Designing a minibinder against a bacterial sulfatase-modifying factor enzyme domain-containing protein

How does a small protein grip a surface where aromatic rings and prolines lie among charged side chains? It has to cover the nonpolar groups without stranding charges away from water. That is the problem posed by this site, built largely of helices and loops, on a bacterial sulfatase-modifying factor enzyme domain-containing protein.

Target sequence: MRASVEDLQALVIDARAHTFDLVRDLSEEQSRVPLLLTINPFLWEIGHVAYFQEYWVLQHAAGRPPIRSGGDGLYDSAKVAHDARWNLPLPSRAETLHYMLEVRDRVMNYMYSSFDPSRDAYFVLLSVFHEDMHDEAFFITRQTLGYPFPAALQRRDAPPVPVPETSDVSIPGGEYTIGSTADEGFIFDNEKWAHTVSVPAFRISRSLVTQKEFLNFVEAAGAPPPVYWKRAEDGRWLRRHFAEWIPLEPQRPVSNISWFQADAYCRWADRRLPTEFEWEIAARHGGCNQMFGSVWQWTSSDFLPYPGFSEDPYKEYSSPWFRTHKTLRGGAFTTCSRMMRPAYRNFYTPERSDIWAGFRTCALES

The binder has 68 residues, forming two helices and a C-terminal tail.

Starting binder: MDEEWEEDKELLEEMMEIYEEWAQALDDAGDPDPEVVRAAREAWWEFIEVYQEVTREVARKHHFFRPF

All structures and outcomes here are computed predictions, untested by experiment. Each variant carries a mutation in the binder and is compared with the template, the best design so far.

1. Pro67, in the binder's tail, only grazes the target's Asn40. What does a flexible, polar residue do here, as in Pro67→Asn? Result: Predicted binding is essentially unchanged. The asparagine merely brushes target residues Asn40, His134 and Tyr348, so it probably finds no firm partner. The starting design remains the template.

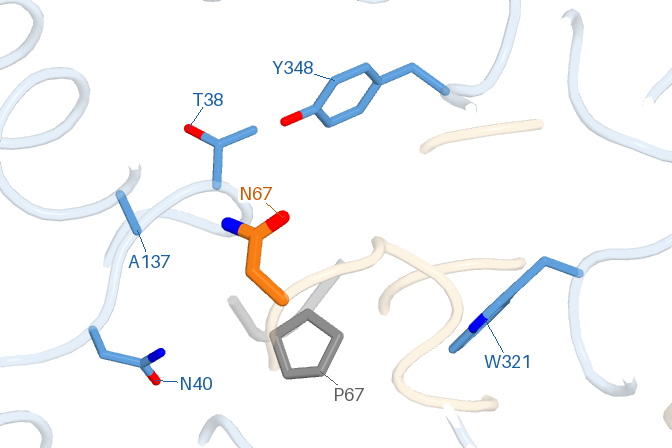
Pro67→Asn, with the old side chain gray, the new one orange, and target residues including Asn40 and Tyr348 blue. Here and below, any dashes link polar atoms that lie close in one sampled model; the description keeps to bonds found in a majority of the models.

2. Thr55, on the second helix, rests against the target's Thr349 and Glu351. What follows when Thr55→Ile trades its hydroxyl for more hydrocarbon? Result: Predicted binding is improved, and this variant becomes the template. Isoleucine keeps both contacts and also reaches the target's Phe260 and Pro350. The likely reason is that a larger, nonpolar side chain covers these hydrophobic rings better.

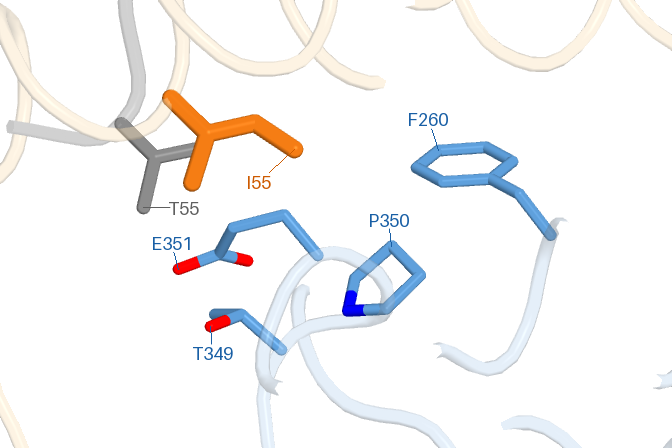
Thr55→Ile with target residues Phe260, Thr349, Pro350 and Glu351.

3. Trp5, early in the first helix, makes glancing contact with the target's Pro320. Does Trp5→Tyr make a difference? Result: Predicted binding is about the same, so tryptophan stays. Tyrosine forms a hydrogen bond to the backbone of that proline, but the binder's tail loses hydrogen bonds to the target's Arg352 and Tyr348, perhaps cancelling the gain.

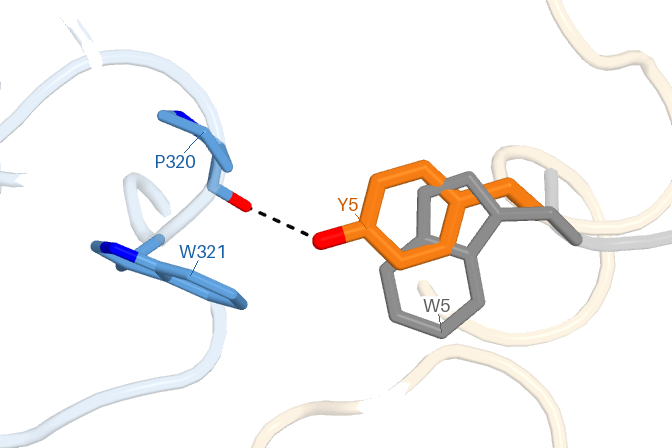
Trp5→Tyr beside the target's Pro320 and Trp321.

4. In the current template, Pro67 skims the target's Thr38, Asn40, Ala137 and Arg352. How does a branched, nonpolar replacement fare, in Pro67→Val? Result: The mutation leaves predicted binding practically unchanged and is not kept. Valine settles against the target's Thr38 and Asn40, but these polar neighbours presumably offer little hydrophobic surface to bury.

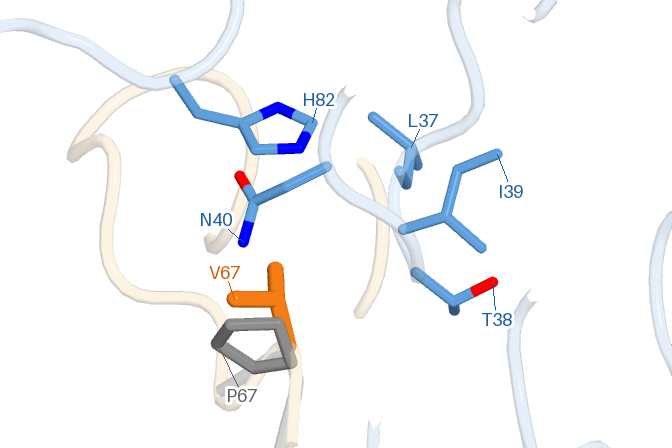
Pro67→Val with target residues Leu37, Thr38, Ile39, Asn40 and His82.

5. Phe65, also in the tail, lies against the target's Leu37 and His82. What happens when Phe65→Gly removes the whole side chain? Result: Predicted binding hardly moves, and the template stands. Glycine makes no lasting contact with the target, which suggests that the ring contributes little despite sitting at the interface.

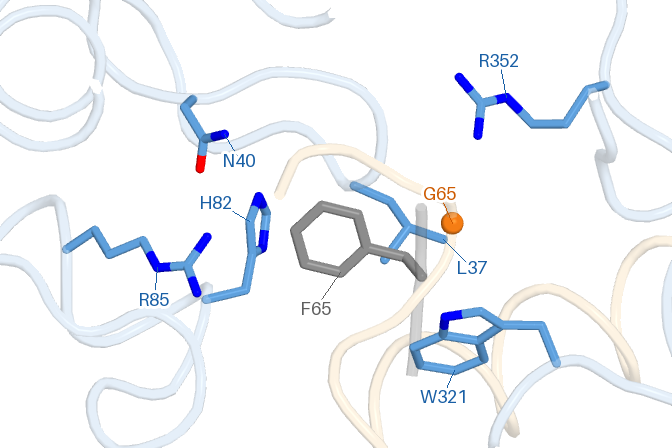
Phe65→Gly among target residues including Leu37, His82 and Arg352.

6. Lys9, on the first helix, touches the target's Thr324 and holds its positive charge near the target's Arg323. What comes of removing that charge with Lys9→Leu? Result: Predicted binding is effectively unchanged, and lysine is retained. Leucine lies against both target residues, while the binder's Phe68 loses contact with the target's Met133 and His134. Any relief from repulsion may be small, or offset by such losses.

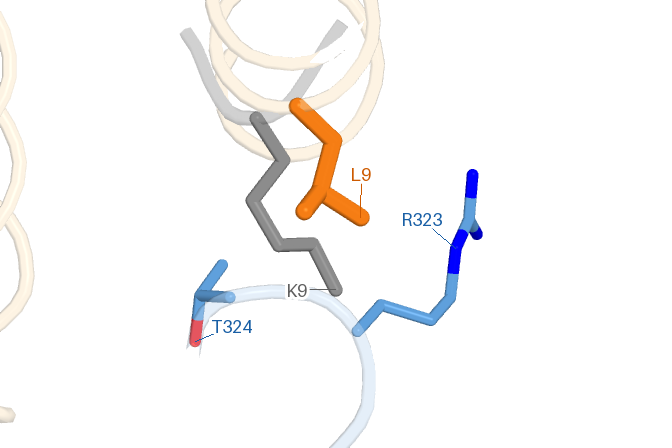
Lys9→Leu next to the target's Arg323 and Thr324.

7. Ile48, on the second helix, sits against the target's Phe260. How does that ring take to a long, charged neighbour, in Ile48→Arg? Result: Predicted binding is greatly reduced, so isoleucine stays. Arginine only skims the target's Ser258 and Phe260, and the binder's Gln52 and Ile55 lose their respective contacts with Phe260 and Pro350. A charge that prefers water probably disrupts packing across this nonpolar patch.

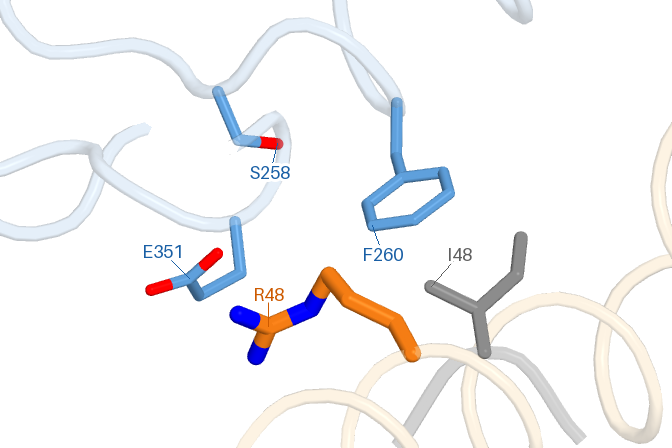
Ile48→Arg with target residues Ser258, Phe260 and Glu351.

8. Trp45, a helical turn earlier, spans the target's Pro224, Gln261 and Ala264. What does a different aromatic group do, in Trp45→Tyr? Result: Predicted binding is reduced, and the variant is dropped. Tyrosine gains a hydrogen bond to the backbone of the target's Gly222 but keeps only Pro224 among the old partners. The new bond apparently cannot replace the coverage of tryptophan's broader ring system.

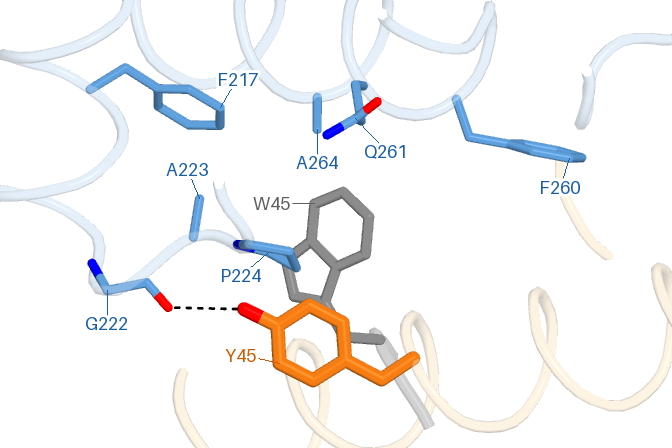
Trp45→Tyr among target residues including Gly222, Pro224, Gln261 and Ala264.

9. Gln52, on the same helix, meets the target's Phe260 and Glu351. What is the effect of making it nonpolar with Gln52→Leu? Result: Predicted binding is reduced, and the template keeps glutamine. Leucine still touches the target's Glu351 but loses Phe260, and the binder's Ile55 slips off the target's Pro350. Glutamine may better suit a position bordered by both a ring and a charge.

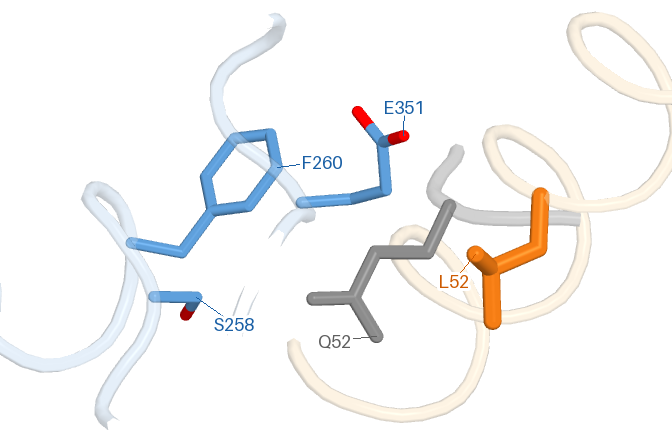
Gln52→Leu near the target's Ser258, Phe260 and Glu351.

10. Phe64, in the tail, leans on the target's Trp321 and His325. Does it matter if Phe64→Gln replaces the ring with an amide? Result: There is no clear change in predicted binding, and the mutation is not adopted. Glutamine only brushes the target's Pro320 and Trp321, so the aromatic contact seems dispensable.

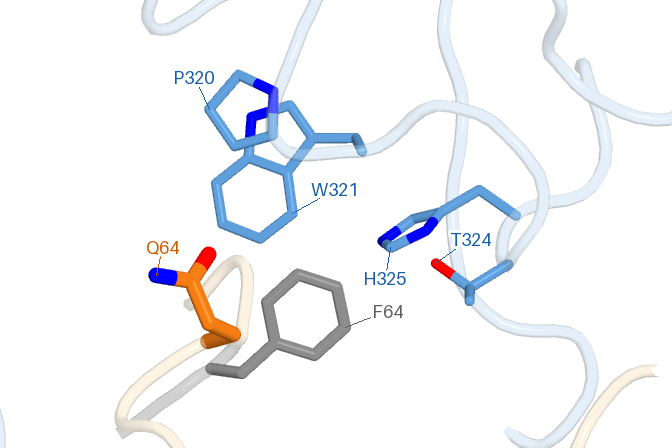
Phe64→Gln with target residues Pro320, Trp321, Thr324 and His325.

11. Gly30, in the loop joining the helices, has no stable contact with the target. What does Gly30→Lys do from there? Result: Predicted binding is improved, making this variant the new template. Lysine has no stable target contact either. Elsewhere, the binder's Leu12, Glu13 and Met16 gain packing against the target's Thr324, Arg323 and Lys326, respectively. The loop may influence how the first helix sits, but no direct contact explains the gain.

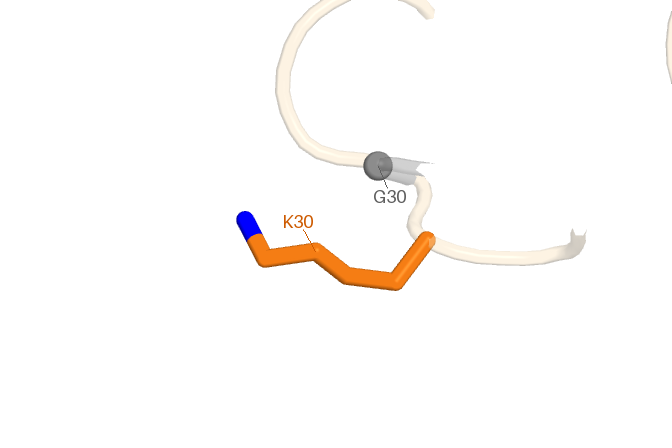
Gly30→Lys, with no target residue near enough to be drawn.

12. Arg41, on the second helix, scarcely reaches the target's Ala221. How does a large aromatic side chain fare, in Arg41→Trp? Result: Predicted binding is reduced, and arginine remains. Tryptophan contacts the target's Phe217, Ala221, Ala264 and Trp268, yet the binder's Met16 and Asp27 lose packing against the target's Pro350 and Arg267, respectively. Making room for the ring may displace the first helix, costing more than the new contacts return.

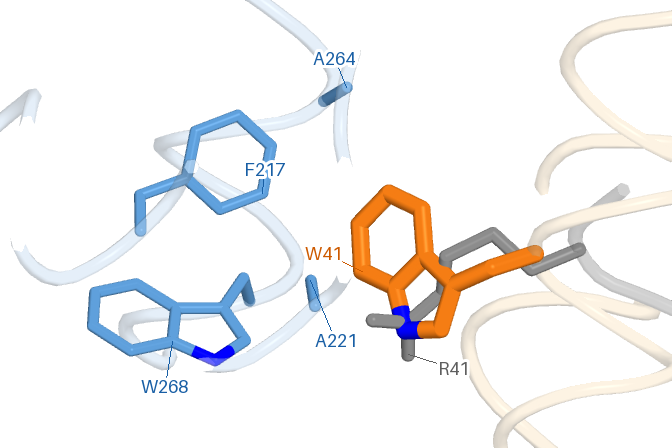
Arg41→Trp with target residues Phe217, Ala221, Ala264 and Trp268.

13. Leu12, on the first helix, touches the target's Thr324. What if Leu12→Ile moves the side chain's branch point? Result: Predicted binding is reduced, so leucine is kept. Isoleucine touches the same threonine, and the contacts do not explain the loss. One possibility is that branching next to the backbone suits this stretch of helix less well.

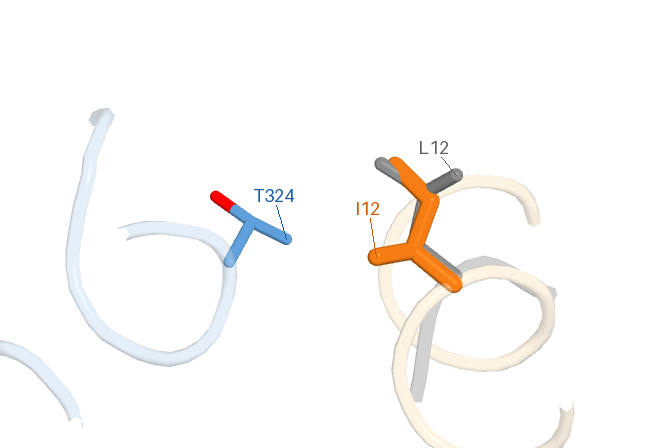
Leu12→Ile beside the target's Thr324.

14. Tyr51, on the second helix, rests against the target's Phe260. What happens when Tyr51→Phe removes its hydroxyl? Result: Predicted binding is nearly unchanged, and the template stays as it is. Phenylalanine keeps the same contact, suggesting that the ring does the work at this position.

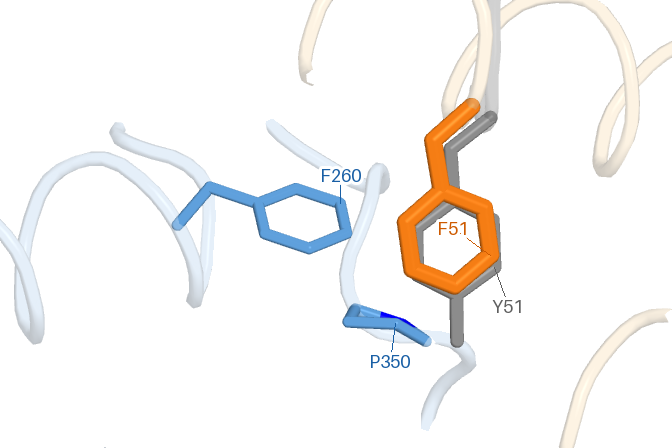
Tyr51→Phe with the target's Phe260 and Pro350.

15. The tail's Phe64 now lies against just Trp321 of the target. How does an aliphatic side chain compare, in Phe64→Leu? Result: With leucine, predicted binding is much the same, and the variant is not carried forward. Contact with that tryptophan persists. Since glutamine is also tolerated, this position appears undemanding.

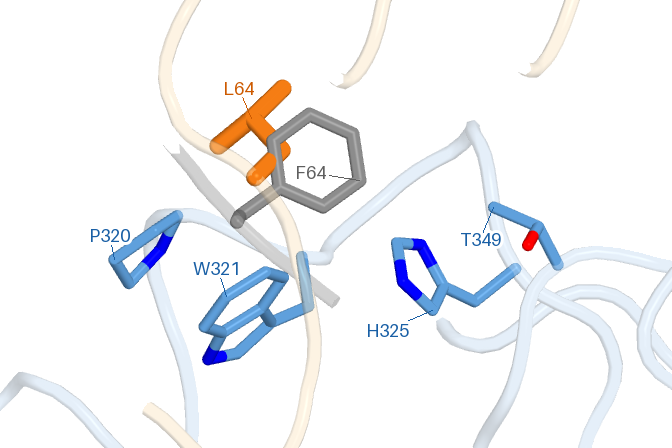
Phe64→Leu with target residues Pro320, Trp321, His325 and Thr349.

The best design overall is Thr55→Ile + Gly30→Lys, whose predicted binding is greatly improved over the start and whose interface is modelled with confidence.

Final binder: MDEEWEEDKELLEEMMEIYEEWAQALDDAKDPDPEVVRAAREAWWEFIEVYQEVIREVARKHHFFRPF

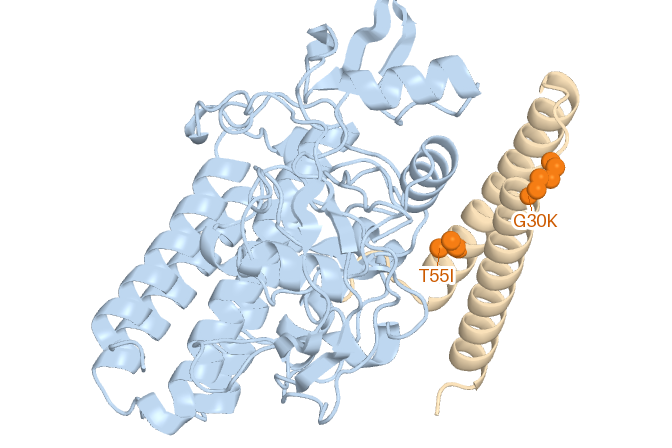
The whole final complex, with the target pale blue, the binder pale orange, and the side chains from Thr55→Ile + Gly30→Lys as orange spheres.

What, then, does this target want from a binder? The predictions favor a second helix that covers the target's Phe260 and Pro350, with nonpolar isoleucines at binder positions 48 and 55, an aromatic ring at 51, and glutamine rather than leucine at 52. They also favor a broad tryptophan at 45, spanning the target's Pro224, Gln261 and Ala264.

On the first helix, Met16 and Tyr19 cover the target's Trp259, while Glu13 and Asp27 form salt bridges with the target's Arg323 and Arg267, although no variant tests these positions. Leucine is preferred to isoleucine at binder position 12, and lysine to glycine at 30, for uncertain reasons. Tail positions 64, 65 and 67 tolerate the replacements tried without benefiting from them.

The predictions argue against a charged arginine at binder position 48, a smaller ring at 45 and a bulky tryptophan at 41. An added hydrogen bond or extra contact seems a poor bargain when it unsettles packing that is already in place.